Single-residue edits to an antibody Fv modelled against an actinomycete DNA-binding protein

The starting design was an antibody Fv of 229 residues, modelled with both variable domains resting against a DNA-binding protein from Actinomycetes. All structures and binding outcomes described here were computed, not measured. Residues are numbered sequentially along each chain, not by an antibody scheme.

Target sequence: MRTFPAAVPLVDAGRAFGLGRTKTHELARAGEFPVPLIKIGSSYRARRSDILDALGIVDAEPAATAS

Starting design: VH: EVQLVESGPSLVKPSQTLSLTCSVTGDSVTRDNWNWIRKFPGNKLEFMGYILSDGSTYYKPSLKSRISITRDTSKNQYFLQLNSVTAEDTATYYCARKDLNGEVTYNEFDYWGQGTSVTVSS VL: DIQMTQTTSSLSASLGDGITISCRASQDVLKNLNWYQQKPDGTVKLLIYYAKILASGVPSRFSGSGSGTDYSLTISNLEQEDIATYFCQQALRSPPTFGGGTKLEIK

Predicted complex (target, then binder):
């Protein structure tokens, strides 16, 4: 089974940036959301990797973190 | 192919209203994000405002008291009105698009008009 | 407003050379950084968006890099058609703002 990048729903992506639901949809509608948005069906998602990269967060194994 | 063309007067007297038109082909002004941007002498670029697919607008705060952006969906055009102009409004005016309907949406101005030069002088 | 600074206002280089243009934001723009080319006739074209993605039809000799507050545009194998002014622009926060431009001349 191939591994694919995680795609996070728009509202959850907005929460990662400290945005509420209303502000998240406002920014998306205006083309001002802080990471690229992917249209999947009738909804928008953001790649988890883009969110983590924008926040400066490195996916670390449980015992250590590295940059 | 998306094309944007600015039109309007090249000379406007101080205190009057500058009115410009952006004519759009290859896309609809009822989709995407439609912008006005100007370039001053000396190469300073300034975002002025936009109109969205639902007709809502955003204006740069320093211009908010003087600016209006509207559209005519039947002609596929959108407009800039800038009131009470002074010589400091002398610039080249551009219309520009942000694409909101692609499979991936980014925050870039992907198509620009050729620009129209406006001088404010008595 | 986020201030965008291009400290180099003009550059001269020879055909076939490579150059790098720098852009600094007054705060982290989360890679929401675009580059535009303005030709001498005044026309404007998108080159790079989201810090490093090439716009459609842009030659691969153009590349973008950077993160945080510091970004760069690199042009390799300079050609005559590259005579232009290059602008960076942040797209994180309204109002979007532009750098002061870097004019490239080919000597």
């Amino acid at each position: 089974m191939r591994t694919f990048p995680a795609a996070v729903p728009l509202v959850d992506a907005g929460r990662a940036f400290g945005l509420g639901r209303t502000k998240t949809h406002e920014l998306a509608r205006a083309g001002e959301f802080p990471v690229p948005l992917i249209k999947i069906g009738s909804s928008y998602r953001a790649r988890r990797s883009d969110i983590l990269d924008a926040l400066g967060i490195v996916d670390a194994e449980p015992a250590a973190t590295a940059s | 192919e998306v094309q944007l063309v600015e039109s309007g007067p090249s000379l406007v007297k101080p205190s009057q209203t500058l009115s410009l038109t952006c004519s759009v082909t290859g896309d609809s002004v009822t989709r995407d994000n439609w912008n006005w941007i100007r370039k001053f002498p000396g190469n300073k670029l300034e975002f002025m405002g936009y109109i969205l697919s639902d007709g809502s607008t955003y204006y740069k705060p320093s211009l908010k008291s003087r600016i209006s952006i509207t559209r005519d969906t039947s002609k596929n055009q959108y407009f800039l009105q800038l009131n009470s102009v002074t010589a400091e409004d002398t610039a080249t005016y551009y219309c520009a698009r942000k694409d909101l309907n692609g499979e991936v949406t980014y925050n870039e101005f992907d198509y620009w008009g050729q620009g129209t030069s406006v001088t404010v002088s008595s | 407003d986020i201030q965008m600074t291009q400290t180099t206002s003009s550059l001269s280089a020879s055909l076939g050379d490579g150059i790098t243009i720098s852009c600094r934001a007054s705060q982290d723009v989360l890679k929401n950084l675009n580059w535009y080319q303005q030709k001498p006739d005044g026309t404007v074209k998108l080159l790079i968006y989201y810090a490093k993605i090439l716009a459609s039809g842009v030659p691969s000799r153009f590349s973008g890099s950077g993160s945080g507050t510091d970004y760069s545009l690199t042009i390799s194998n300079l050609e005559q058609e590259d005579i232009a002014t290059y602008f960076c622009q942040q797209a994180l926060r309204s109002p979007p703002t532009f750098g002061g431009g870097t004019k490239l001349e080919i000597k």

The interface centred on the target loop from Gly31 to Leu37. Heavy-chain Asn33, Tyr50, Leu52, Lys98, Leu100 and Asn107 gathered around target Ala30 to Phe33, while heavy-chain Glu103 and Thr105 paired backbone to backbone with target Lys39 and Leu37. Light-chain Asn32 and Leu92 covered target Pro34, and heavy-chain Tyr106 and light-chain Tyr50 met target Pro36. Light-chain Leu30 lay against target Phe17 and Ala54, and light-chain Lys31 formed a salt bridge with target Asp53. Each step made one edit to the parent sequence, meaning the best design up to that point, and was judged against it.

Step 1 was heavy-chain Lys98Arg in CDR-H3, where the lysine donated a hydrogen bond to the backbone of target Gly31. The variant showed reduced predicted binding and was set aside. Arginine still touched Gly31 but made no hydrogen bond to it. Although the charge was conserved, the broader guanidinium group probably fitted this spot less well.

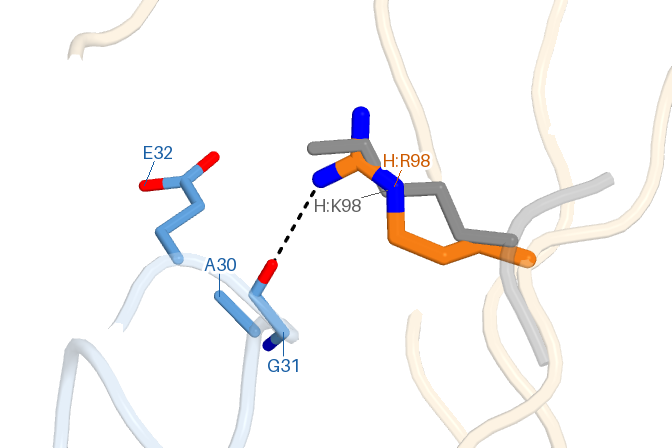
Heavy-chain Lys98Arg beside target Ala30, Gly31 and Glu32, with the old side chain in gray, the new one in orange and target residues in blue. In every panel, a dashed line is a polar contact in that particular model; the discussion ignores those that don't recur across predictions.

Step 2, heavy-chain Tyr50Leu, replaced a CDR-H2 tyrosine that lay against target Glu32 and hydrogen-bonded to it. Compared with the parent sequence, this binder showed a large loss of predicted affinity. It could not be placed on the target with confidence, so its contacts were unknown. Leucine lacks both the ring and the hydroxyl, and either loss may have mattered.

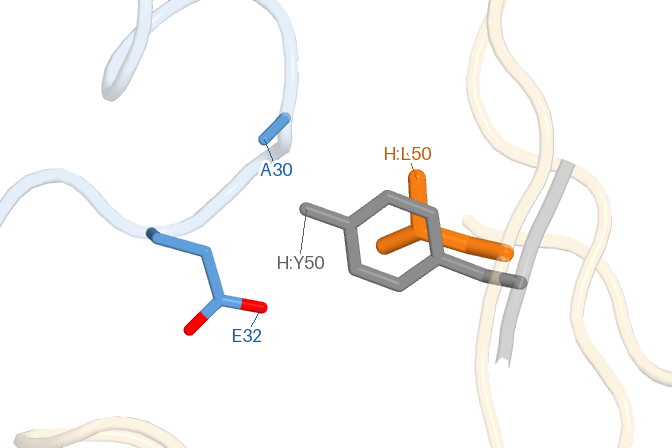
Heavy-chain Tyr50Leu with target Ala30 and Glu32.

Step 3, heavy-chain Gly102Asn, added a side chain to a CDR-H3 residue that only grazed target Lys39. For predicted binding, the edit was inconsequential, and it was not kept. Asparagine made the same marginal contact, suggesting that the position had room for a side chain but offered it no partner.

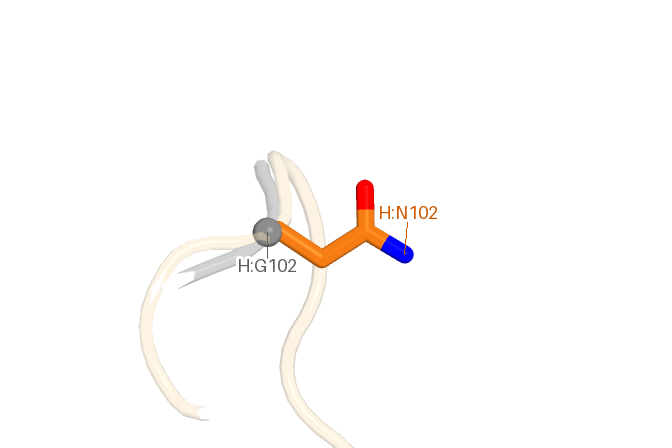
Heavy-chain Gly102Asn, with no target residue near enough to be drawn.

Step 4 was heavy-chain Val104Trp, at a CDR-H3 valine in faint contact with target Pro36, Leu37 and Ile38. When it was modelled, the stability of the complex was essentially unaffected, and valine stayed. Tryptophan lay against all three residues and target Arg47. Heavy-chain Glu103 gained contact with target Ile38 but lost its backbone hydrogen bond to target Lys39, so poorer backbone pairing may have offset the added surface.

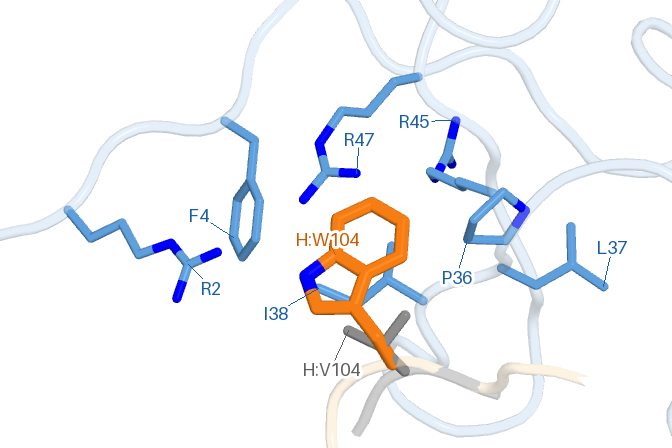
Heavy-chain Val104Trp with target residues including Pro36, Leu37, Ile38 and Arg47.

Step 5, heavy-chain Asn107Glu, changed a CDR-H3 residue that sat against target Gly31 and Glu32 and hydrogen-bonded to the backbone of target Glu32 and Phe33. In silico, the edit lowered affinity sharply. Glutamate kept those contacts, although heavy-chain Lys98 lost its hydrogen bond to Gly31. The likely cost was a negative charge confined near backbone carbonyls and the acidic Glu32.

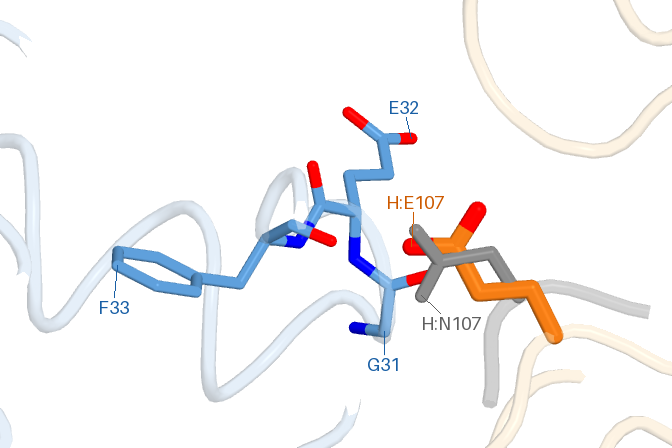
Heavy-chain Asn107Glu with target Gly31, Glu32 and Phe33.

Step 6 was light-chain Asn32Tyr in CDR-L1, where the asparagine rested on target Pro34 and hydrogen-bonded to its backbone. The variant showed greatly reduced predicted binding. No reliable arrangement of the complex emerged, leaving no contacts to interpret, but an aromatic ring may have been too large for a site so close to the target backbone.

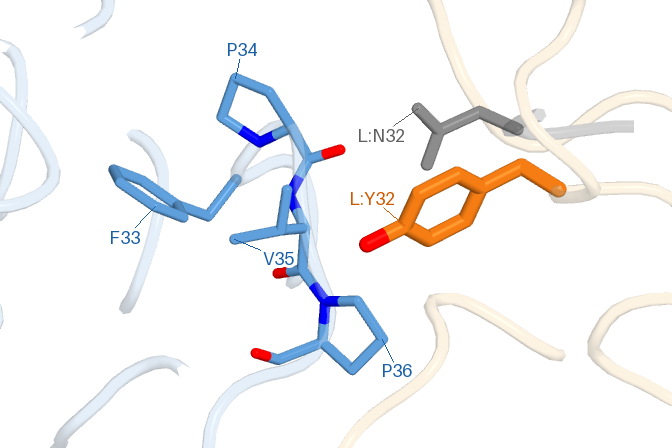
Light-chain Asn32Tyr with target Phe33, Pro34, Val35 and Pro36.

Step 7, heavy-chain Thr105Trp, enlarged the CDR-H3 residue whose backbone paired with target Leu37. Relative to the parent sequence, the binder lost much of its predicted affinity. Tryptophan preserved the pairing and reached target Ala28, Gly31, Leu37 and Tyr44, while a hydrogen bond from heavy-chain Asn107 moved from the backbone of target Phe33 to that of Gly31. Despite its added contacts, the ring may have crowded the target loop.

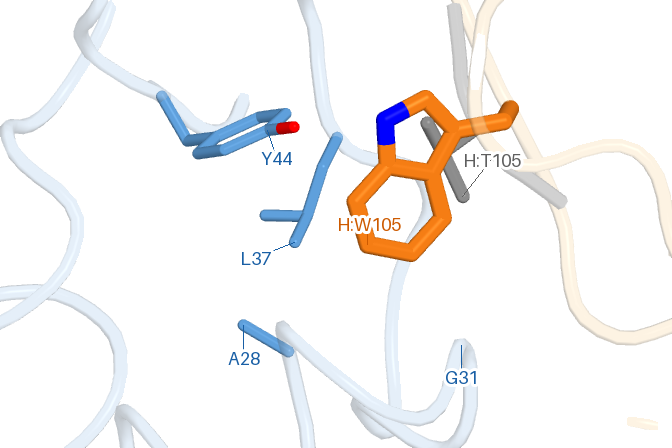
Heavy-chain Thr105Trp with target Ala28, Gly31, Leu37 and Tyr44.

Step 8 was heavy-chain Leu52His, at a CDR-H2 leucine in nonpolar contact with target Ala30. For predicted binding, the edit was harmful. Histidine instead leaned on target Arg29 and hydrogen-bonded to its backbone. Heavy-chain Lys98 gained contact with target Gly31, but heavy-chain Tyr50 lost its hydrogen bond to target Glu32 and heavy-chain Leu100 left Ala30. The polar ring apparently disturbed more than it contributed, and the starting design remained the parent sequence.

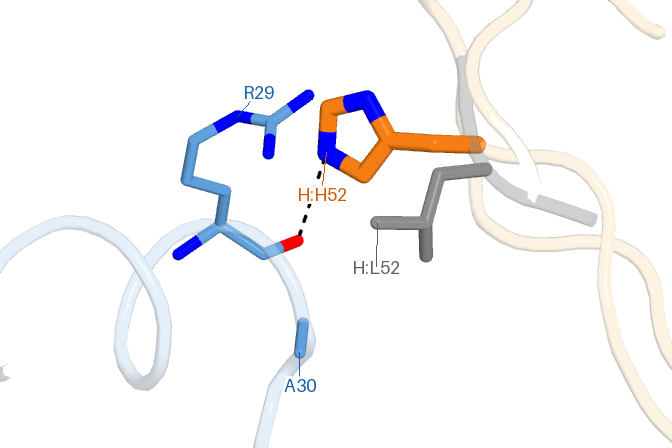
Heavy-chain Leu52His with target Arg29 and Ala30.

Step 9, heavy-chain Tyr58Arg, replaced a CDR-H2 tyrosine that had no consistent contact with the target. When it was modelled, the complex was stabilized, and the edit was carried forward. Arginine formed salt bridges with target Glu26 and Glu32. Pairing with these acids plausibly outweighed both the nearby positive charge of target Lys23 and the loss of a hydrogen bond between light-chain Ser94 and target Glu32.

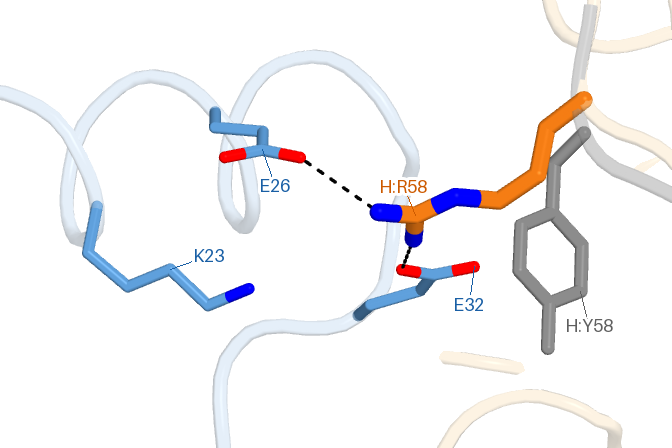
Heavy-chain Tyr58Arg with target Lys23, Glu26 and Glu32.

Step 10, heavy-chain Thr105Ile, returned to the threonine that paired through its backbone with target Leu37. In silico, the edit raised affinity, and it joined the parent sequence. Isoleucine kept the pairing and lay against target Lys39, which also gained a hydrogen bond from the backbone of heavy-chain Leu100. Heavy-chain Lys98 exchanged its hydrogen bond to target Gly31 for simple contact, and heavy-chain Asn107 lost its bond to target Phe33, so neither bond appeared indispensable. Being beta-branched like threonine, isoleucine probably supported the extended backbone while adding compact nonpolar surface.

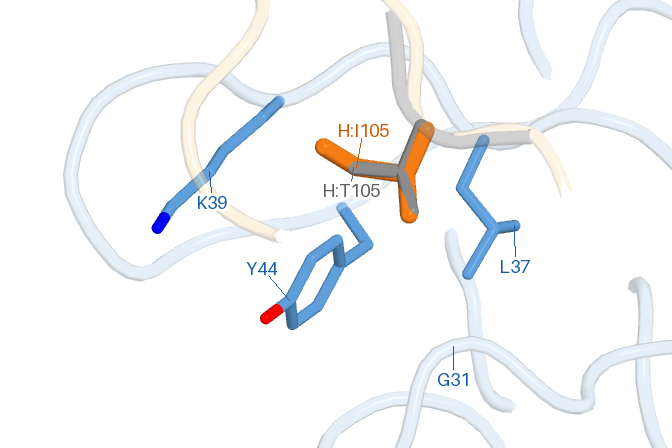
Heavy-chain Thr105Ile with target Gly31, Leu37, Lys39 and Tyr44.

Step 11, heavy-chain Glu108Lys, reversed the charge of a CDR-H3 residue with no persistent target contact. The variant showed improved predicted binding and became the parent sequence. Lysine made no persistent contact either, so the contacts did not explain the result. Longer-range electrostatics or an effect on loop shape were possible causes.

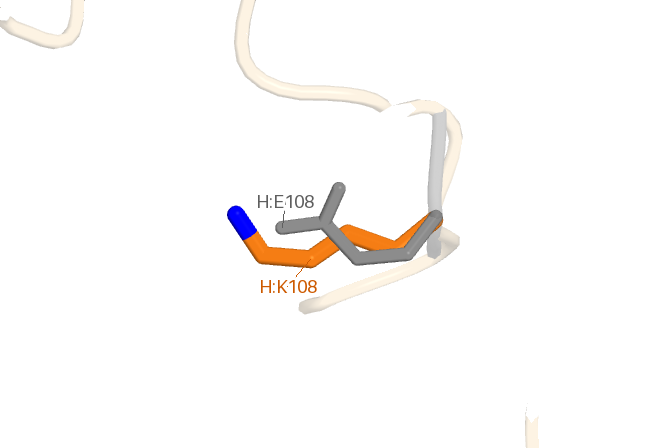
Heavy-chain Glu108Lys, with no target residue close enough to be shown.

Step 12 was heavy-chain Asp54Phe in CDR-H2, where the aspartate of the parent sequence formed a salt bridge with target Arg29. By comparison, the edited binder showed no appreciable change in predicted affinity, and aspartate was retained. Phenylalanine found no lasting partner, while heavy-chain Arg58 regained a lapsed salt bridge to target Glu26 and light-chain Asn32 settled back against target Pro34. Either these contacts compensated or the Arg29 bridge had contributed little.

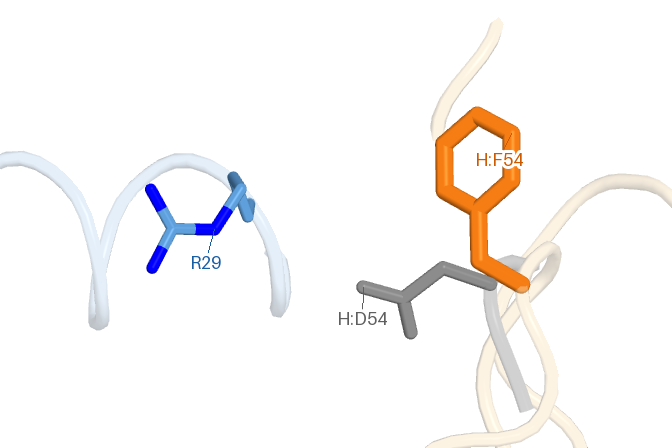
Heavy-chain Asp54Phe with target Arg29.

Step 13, heavy-chain Arg58Tyr, restored the original residue in place of an arginine that now bridged to target Glu32 and lay near target Lys23. For predicted binding, the reversal made little difference, so arginine stayed. Tyrosine again did not engage the target, but Glu32 gained a salt bridge with heavy-chain Lys98 and a hydrogen bond with light-chain Ser94. These substitute partners may explain why arginine mattered less here than in step 9.

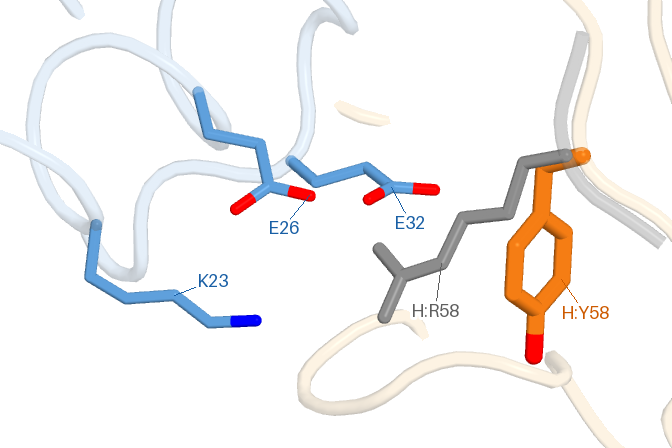
Heavy-chain Arg58Tyr with target Lys23, Glu26 and Glu32.

Step 14, heavy-chain Asn101Ser, shortened a CDR-H3 side chain that by then hydrogen-bonded to target Lys39. When it was modelled, the complex was about as stable as before, and the edit was not adopted. Serine only brushed Lys39. The lost bond was probably worth little, since the heavy-chain backbone also held that residue.

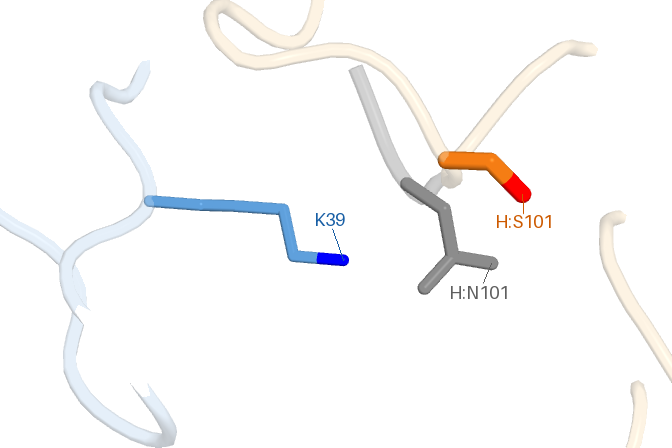
Heavy-chain Asn101Ser with target Lys39.

Step 15 was light-chain Asn32Asp, at the asparagine that hydrogen-bonded to the backbone of target Pro34. In silico, the edit left affinity about the same, and the parent sequence stood. Aspartate, whose charged side chain cannot donate that bond, made only slight contact with target Pro34 and Val35. The bond therefore seemed dispensable in this background.

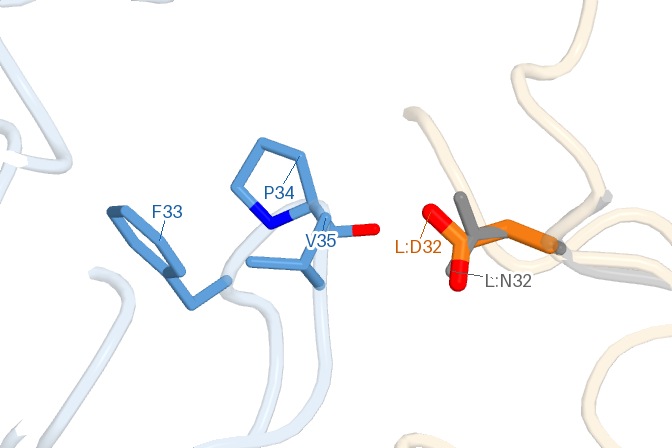
Light-chain Asn32Asp with target Phe33, Pro34 and Val35.

Step 16, light-chain Asn32Pro, replaced the same hydrogen-bond donor to target Pro34. The variant showed essentially unchanged predicted binding and was not kept. Proline scarcely reached Pro34, and light-chain Lys31 lost its close fit against target Asp53, while heavy-chain Arg58 bridged to target Glu26 and heavy-chain Asn107 gained contact with target Glu32. Size thus seemed to matter more here than hydrogen bonding, although tyrosine had been tested in an earlier parent sequence.

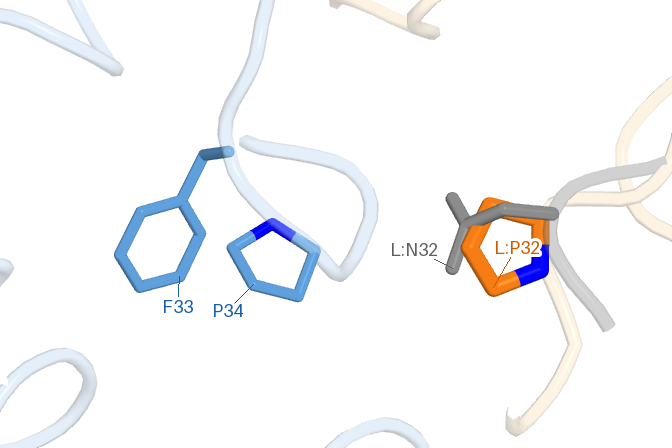
Light-chain Asn32Pro with target Phe33 and Pro34.

Step 17 was heavy-chain Ile105Tyr, at the isoleucine that paired with target Leu37 and lay against target Lys39. Compared with the parent sequence, the binder showed a large loss of predicted affinity. Tyrosine kept the backbone pairing, touched target Gly31, Leu37 and Tyr44, and hydrogen-bonded to the backbone of target Ala28. Heavy-chain Leu100 and Asn101 both lost their hydrogen bonds to Lys39. As with tryptophan, a large ring here probably forced CDR-H3 into a poorer fit.

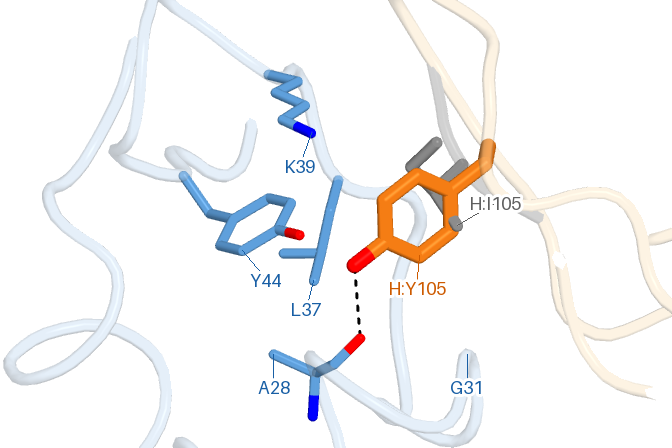
Heavy-chain Ile105Tyr with target Ala28, Gly31, Leu37, Lys39 and Tyr44.

The best design overall was the one reached in step 11, carrying heavy-chain Tyr58Arg/Thr105Ile/Glu108Lys with an unchanged light chain. It was predicted to bind far better than the starting design, and its interface was modelled with confidence.

Final design: VH: EVQLVESGPSLVKPSQTLSLTCSVTGDSVTRDNWNWIRKFPGNKLEFMGYILSDGSTRYKPSLKSRISITRDTSKNQYFLQLNSVTAEDTATYYCARKDLNGEVIYNKFDYWGQGTSVTVSS VL: DIQMTQTTSSLSASLGDGITISCRASQDVLKNLNWYQQKPDGTVKLLIYYAKILASGVPSRFSGSGSGTDYSLTISNLEQEDIATYFCQQALRSPPTFGGGTKLEIK

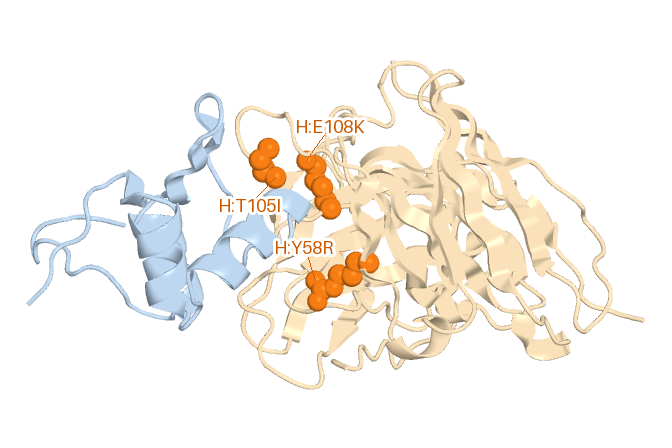
The whole final complex, with the target in pale blue, the binder in pale orange and the side chains that differ from the start as orange spheres.

Overall, the predictions favored a binder that paired its CDR-H3 backbone with target Leu37 and Lys39 and placed a compact, branched, nonpolar side chain at heavy-chain position 105. Around target Ala30 to Glu32, they preferred heavy-chain Tyr50, Leu52, Lys98 and the neutral Asn107 to the single alternative tried at each. They also favored positive charge at heavy-chain position 58, facing target Glu26 and Glu32, and at heavy-chain position 108, although the first benefit depended on the background and the second was unexplained. The tyrosines on target Pro36 and the contacts of light-chain Leu30, Lys31 and Leu92 persisted in the final model, but these residues were never edited.

The predictions disfavored large aromatic rings at heavy-chain position 105 and light-chain position 32, glutamate at heavy-chain position 107 and leucine at heavy-chain position 50 most strongly. Heavy-chain positions 54, 101, 102 and 104 tolerated the edits tried without gain, as light-chain position 32 tolerated small residues. Against this target, a side chain of suitable size and charge was a better guide to predicted binding than one that simply touched more residues.